# Side-chain substitutions in a minibinder for an HTH hxlR-type domain-containing protein

Target, an HTH hxlR-type domain-containing protein: MRTPLPVDMFDEVCPSDLTPIRFGDKWAGMVVRCLEGGPRRFSELRVPLRGVTAKVLTASLRGLERDGFVRRTAHPDRTVEYELTPLGRSLLGPLDAACAWAAEHWEELLDAREAGVSGRRSPAAASPGPGRGPA

Starting binder: SEELDRELRELMAELAELERRFRALAERTDNPRIRELAEKNAAQSREYRRLLERFLRRDFSDETKRYVIRLYRKIVAMSEYELEWWEAASQ

Predicted starting complex, target first:
């Protein structure tokens, strides 16, 4: 029996949320991450994907299935699950690389956030100061 | 503030515990996919703890500390959820 995914699991899951790197549609990368640990039912996927409607999640899963990243499996006990194909699992590498990059540049990314440097050149190399309002 | 710093140190302790639990899962599971995932997550927990340690040595604002706490609480919650899932599956 599978434990439901946490309600707020993907609000800000890892340092990669600090990067502009995106995969596919808004939900595709998050769906792939939800499936990293194994097969999930549709209702289980909806829990961590706050703000997704059933129609939108269905469309995202259909796209991932069409493109060969996800397969839908009907089990003998009448459950239907989604799981990563080998090609879909290969997307975990690039997703993990984005997280690794963000971890490597963690302090620089936080310095930029603290300074509010969006819209200005980066003077922070000389001295980190108090934050300037948000960008 | 001292309250936010205490929360960050608690998160560091939780990440250390997560590393231990993921390593234990990797050692006891017969599933090579779960073993690989557990080993990856153990290494990530160790790295995140190290990043928080370096973060605490800096003098970031309380606003940035709250952001980091919120981010890391989700990382810990996701890791605990994955552990509970795979620990139950390996019984």
């Amino acid at each position: 029996m599978r434990t439901p995914l946490p309600v707020d699991m993907f609000d800000e899951v890892c340092p990669s949320d600090l990067t502009p790197i995106r995969f596919g549609d808004k939900w595709a990368g998050m769906v792939v991450r939800c499936l990293e640990g194994g097969p999930r039912r549709f209702s289980e996927l909806r829990v961590p994907l706050r703000g997704v409607t059933a129609k939108v999640l269905t469309a995202s899963l259909r796209g991932l299935e069409r493109d060969g990243f996800v397969r839908r499996t009907a089990h003998p006990d009448r459950t239907v699950e989604y799981e990563l194909t080998p090609l879909g699992r290969s997307l975990l590498g690039p997703l993990d690389a984005a997280c690794a990059w963000a971890a490597e540049h963690w302090e620089e990314l936080l310095d930029a956030r603290e300074a509010g440097v969006s819209g200005r050149r980066s003077p922070a190399a000389a001295s980190p100061g108090p934050g300037r309002g948000p960008a | 503030s001292e309250e936010l710093d205490r929360e960050l140190r608690e998160l560091m302790a939780e990440l250390a515990e997560l590393e231990r639990r993921f390593r234990a899962l990797a050692e006891r599971t017969d599933n090579p996919r779960i073993r690989e995932l557990a080993e990856k997550n153990a290494a990530q927990s160790r790295e995140y703890r190290r990043l928080l340690e370096r973060f605490l040595r800096r003098d970031f604002s309380d606003e940035t500390k709250r952001y980091v706490i919120r981010l890391y609480r989700k990382i810990v919650a996701m890791s605990e959820y994955e552990l509970e899932w795979w620990e139950a599956a390996s019984q």

Nothing here was measured: all structures and outcomes are computational predictions.

## Helices 2 and 3

The variant F55L/I75N underperforms the starting design in silico. Originally, binder F55 in helix 2 rests on target L110, and I75 in helix 3 on target C14. The variant cannot be docked reliably, so its contacts are unknown. Shrinking one hydrophobic side chain and making the other polar could each be costly. The starting design remains the template, the best design so far.

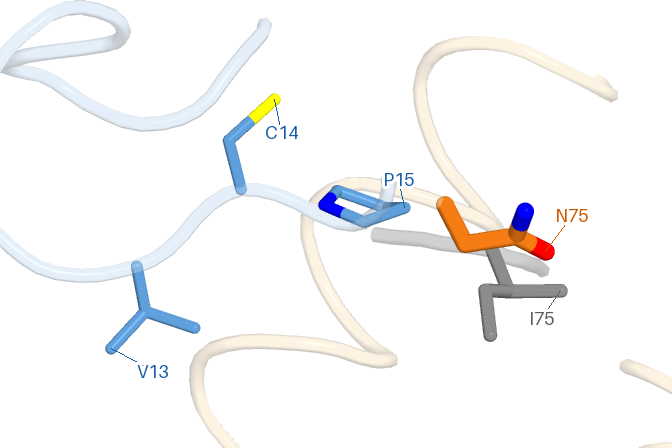
I75N near target V13, C14 and P15, with the old side chain gray, the new one orange and target residues blue. Here and below, any dashes link polar atoms that lie close in one sampled model; the text goes by what most predictions agree on, which may be fewer bonds.

E80R/Y81W, in helix 3, is predicted to be beneficial. Position 80 has no consistent partner before or after. Y81 lies against target L5 and hydrogen-bonds to target R40, whereas W81 packs against target C34, R40, V47 and P48. The larger ring plausibly covers this patch better, although neither substitution is tested alone. Both enter the template.

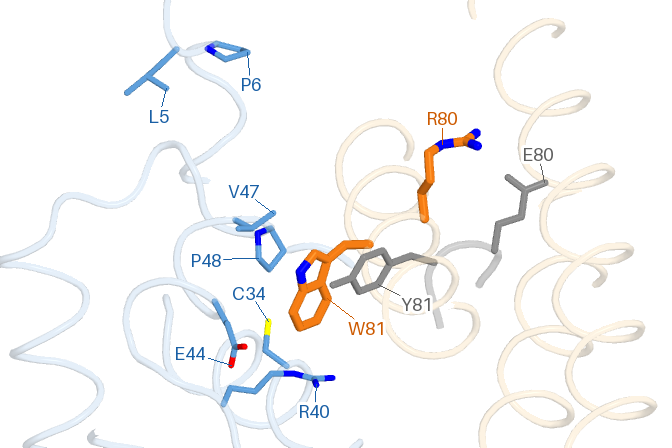
Y81W and E80R with target L5, C34, R40, V47 and P48.

Adding A89R gives a variant that outperforms the template in silico. Alanine, near the end of helix 3, makes no lasting contact, but the long, positive arginine forms a salt bridge with target E44. This may help here, though packing also shifts elsewhere. A89R is retained.

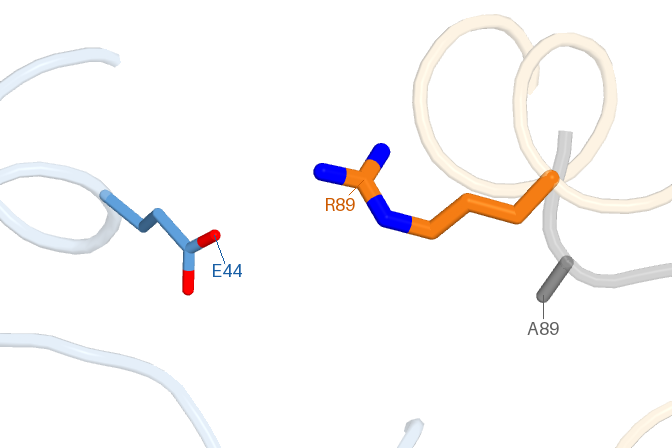
A89R with target E44.

At the same position, R89Y is predicted to be deleterious. Tyrosine loses the bridge to target E44 and finds no replacement, and binder E82 loses its bridge to target R40. The cost could come from introducing the ring as well as from removing the charge. Arginine stays.

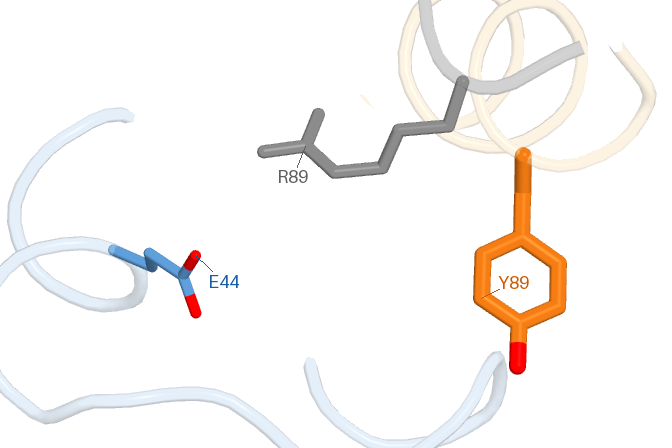
R89Y with target E44.

## The connecting loop and the middle of helix 3

I34F/F60L underperforms by a wide margin in silico. In helix 2, I34 grazes target G37, while F34 has no regular partner. In the loop leading to helix 3, F60 packs against target L110 and E114, but L60 only brushes E114. Lost aromatic packing is a likely contributor, and neither substitution is kept.

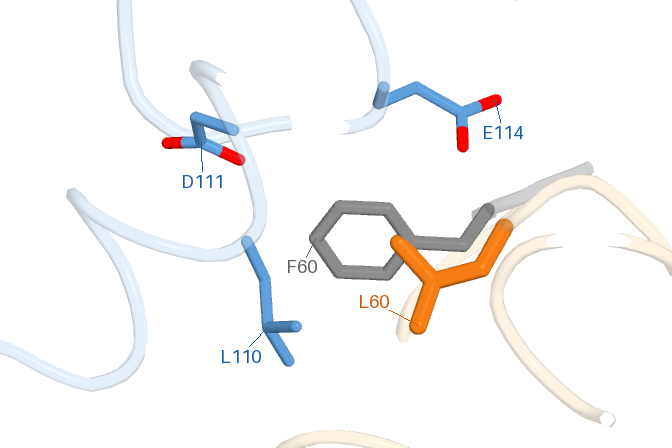
F60L with target L110, D111 and E114.

The prediction for R58H/A77R is strongly deleterious. In the template, loop residue R58 pairs with target D111, and A77 in helix 3 sits against target L5. No dependable pose emerges for the variant. Histidine, shorter and mostly uncharged, may fail to replace the salt bridge, or arginine may crowd position 77. The template is unchanged.

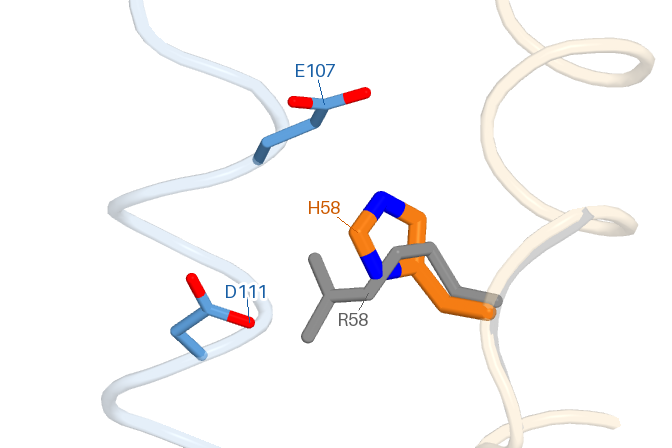
R58H, laid onto the earlier design's pose, with target E107 and D111.

M78F outperforms the template in silico. From the middle of helix 3, methionine touches target V13 and C34. Phenylalanine keeps both and adds target M30, R33 and P48. Since this is the only substitution, the gain belongs to it, probably because a broad, rigid ring fills this largely nonpolar site more fully. F78 is carried forward.

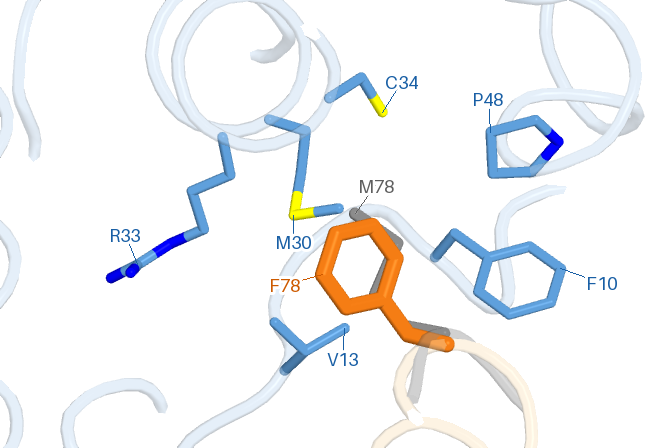
M78F with target V13, M30, R33, C34 and P48.

## Polar contacts and the interface margins

R70K/W85G, in helix 3, is predicted to be neutral. R70 only skims target P6, and K70 has no persistent contact. Glycine gives up most of W85's packing on target R40, but binder W86 now packs against target G38 and R40, which may compensate. The variant is not adopted.

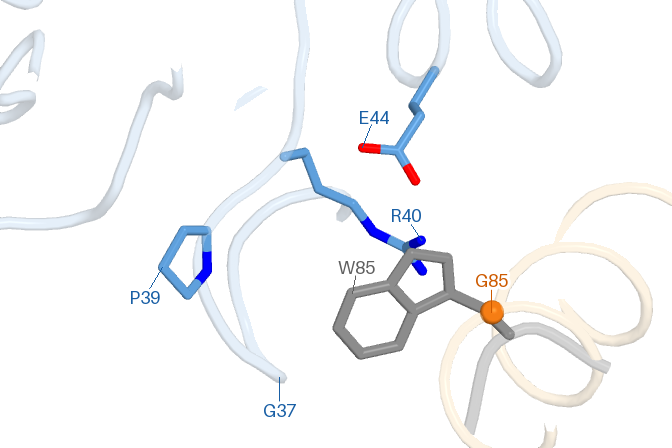
W85G with target G37, P39, R40 and E44.

E3R/R58Y underperforms severely in silico and is set aside. E3, in helix 1, has no stable target contact, whereas R58 supplies the bridge to target D111, which tyrosine cannot form. The variant's placement is too uncertain to show contacts. Two poor variants now share the loss of R58, suggesting that it matters, although each carries a second substitution.

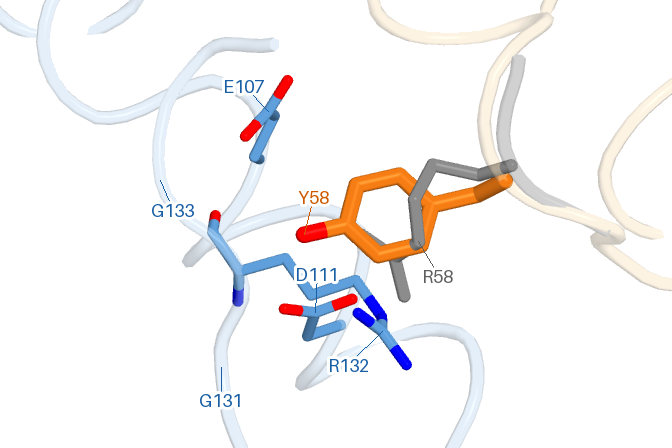
R58Y, laid onto the earlier design's pose, with target E107, D111 and R132.

E47Q/T64V performs on a par with the template in silico. Position 47, in helix 2, is marginally in contact with target A103 either way. Early in helix 3, T64 hydrogen-bonds to target E114, while the similarly sized valine packs against target R113 and E114. Packing can apparently stand in for this bond. The template stands.

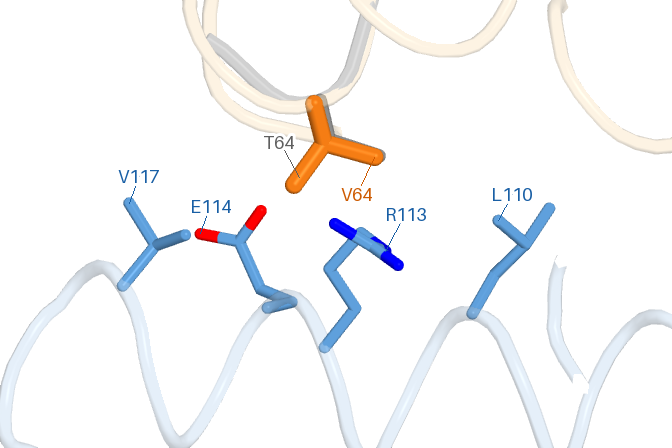
T64V with target R113 and E114.

K40R/K74N is predicted to be highly deleterious. At binder position 40, in helix 2, arginine preserves lysine's salt bridges to target E36 and D96. In helix 3, N74 still packs on target M9 and hydrogen-bonds to its backbone, but loses K74's bridge to target D11. That missing charge pair is the more evident suspect, though it is not isolated. Both lysines stay.

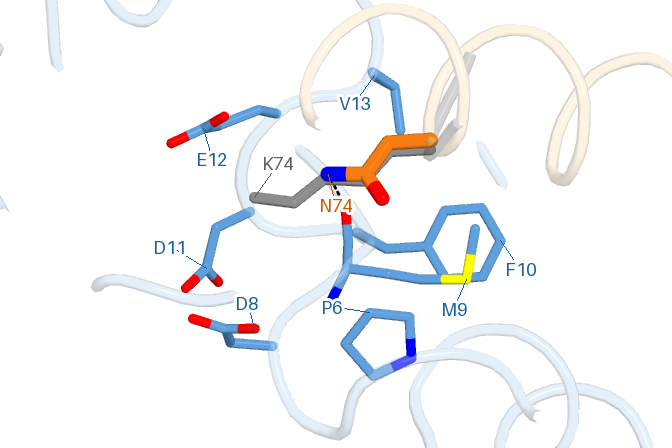
K74N with target M9 and D11.

R57L/S61D also falls far below the template in silico. Position 57, ending helix 2, engages the target with neither side chain. Loop residue S61 hydrogen-bonds to target E114 through both backbone and side chain. Aspartate keeps only the backbone bond and places a negative charge beside that glutamate. Repulsion may explain why the pose shifts and binder E63 and T64 lose contacts with target V117 and E114, respectively. The variant is discarded.

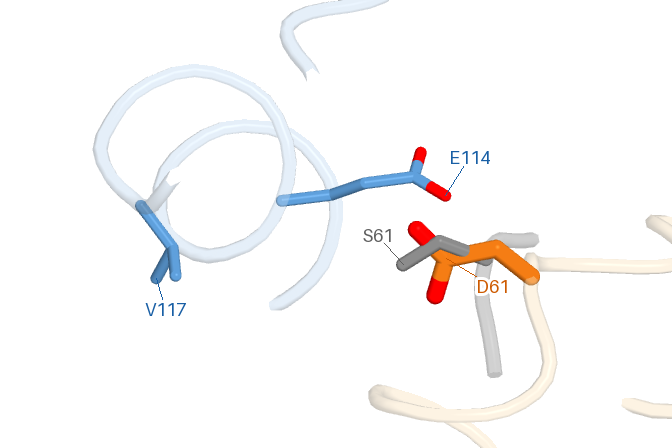
S61D with target E114 and V117.

## Along helix 3 and around target W106

Y72M/W85G is predicted to be beneficial. Like tyrosine, M72 packs against target W106. G85 again largely releases target R40, and binder W86 again settles against target G38 and R40. Because W85G was neutral alongside R70K, a better fit of the flexible methionine is a reasonable guess, but the contacts do not establish it. Both substitutions join the template.

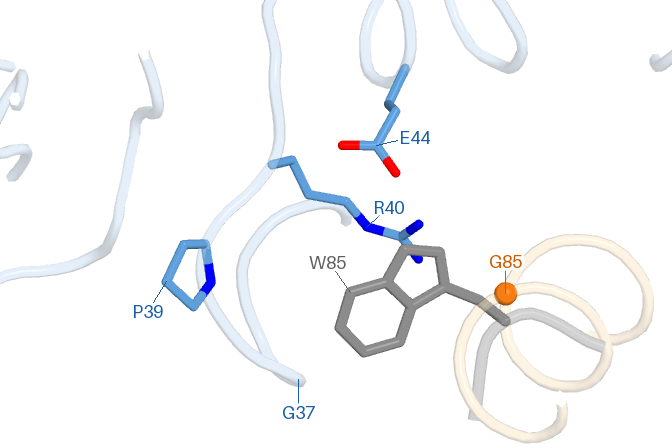
W85G with target G37, P39, R40 and E44.

On this template, R89S is neutral in silico. Serine loses the bridge to target E44, but also removes a positive charge that now lies close to target R40. These effects may cancel, so the bridge appears dispensable in this setting. The template keeps arginine.

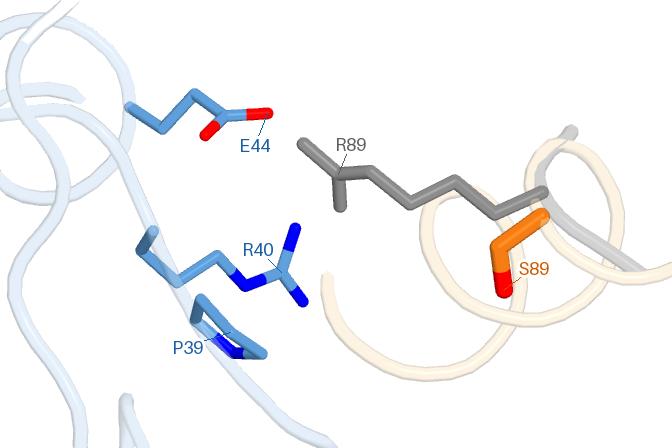
R89S with target R40 and E44.

R70K alone makes no appreciable predicted difference. Arginine just reaches target D8, whereas lysine forms a salt bridge with it. Meanwhile binder K74 loses its packing on target M9, perhaps offsetting the new pair. R70 remains.

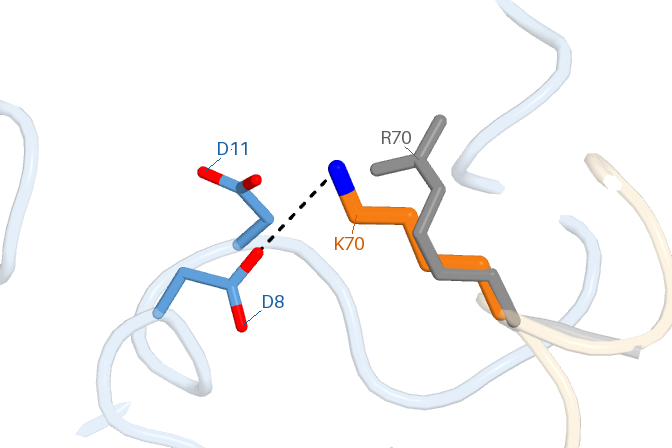
R70K with target D8 and D11.

T64V/A77G matches the template in silico. Valine once more trades the hydrogen bond to target E114 for packing on target R113 and E114. Glycine removes only alanine's faint contacts with target L5 and P6. Both positions seem to tolerate these small side chains, and neither substitution is adopted.

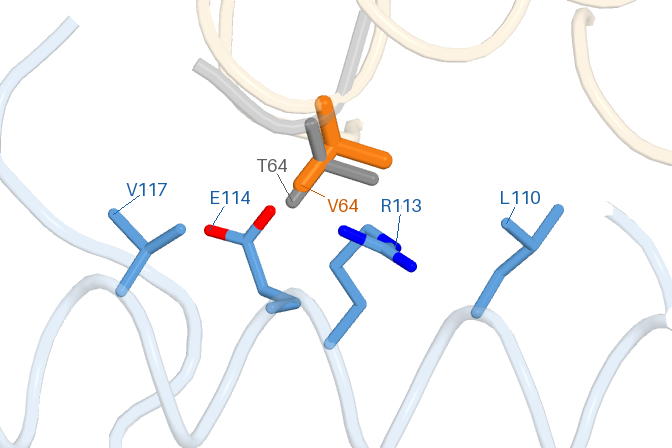
T64V with target R113 and E114.

For L51V/E84M, the predicted effect is strongly deleterious. L51, in helix 2, packs against target A103 and W106 and makes a backbone hydrogen bond to W106. The shorter valine retains only the W106 packing, while binder V68 loses contact with that tryptophan and F78 with target M30. Position 84, in helix 3, loses only glancing contacts with target M1 and R2. A loosened hydrophobic cluster is the likelier cause, and the template is retained.

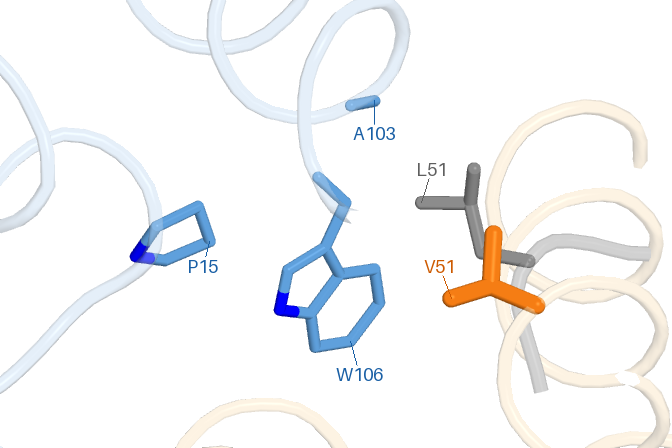
L51V with target P15, A103 and W106.

E47D/S61Y underperforms in silico. Shortening residue 47 removes its slight contact with target A103. Y61 keeps the backbone bond to target E114 and packs against target E114 and R132, but loses serine's side-chain bond. As with S61D, that loss may contribute, though a second substitution clouds the inference. Neither is kept.

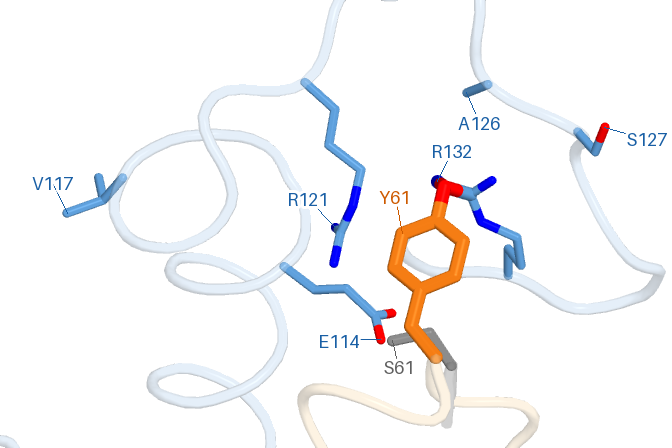
S61Y with target E114, V117 and R132.

## The assembled interface

The best design overall carries Y72M/M78F/E80R/Y81W/W85G/A89R. It far outperforms the starting design in silico, and its interface is predicted with confidence.

Final binder: SEELDRELRELMAELAELERRFRALAERTDNPRIRELAEKNAAQSREYRRLLERFLRRDFSDETKRYVIRLMRKIVAFSRWELEGWEARSQ

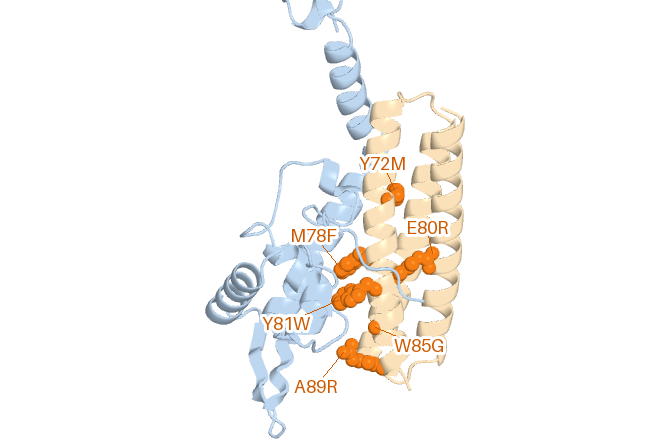
The whole final complex, with the target pale blue, the binder pale orange and side chains that differ from the start as orange spheres.

The predictions favor large aromatic side chains at binder positions 78 and 81, covering the target patch of V13, M30, C34, V47 and P48. The evidence is most direct for F78. They also favor a hydrophobic group around target W106 and L110, supplied by binder L51, F55, F60, V68 and M72, with I75 against target V13 and C14.

Around this packing, the favored designs meet the target's acidic residues with positive side chains: binder R58 for D111, K74 for D11, and K40 for E36 and D96. A small hydrogen-bond donor at binder position 61 suits target E114. Binder positions 64, 70 and 85 are more permissive, and position 89 accepts arginine or serine, with tyrosine disfavored.

Judging mostly from paired substitutions, the predictions argue against shrinking the hydrophobic residues at binder positions 51, 55 and 60, making 75 polar, removing the charge at 58 or 74, or placing an acid or a bulky ring at 61.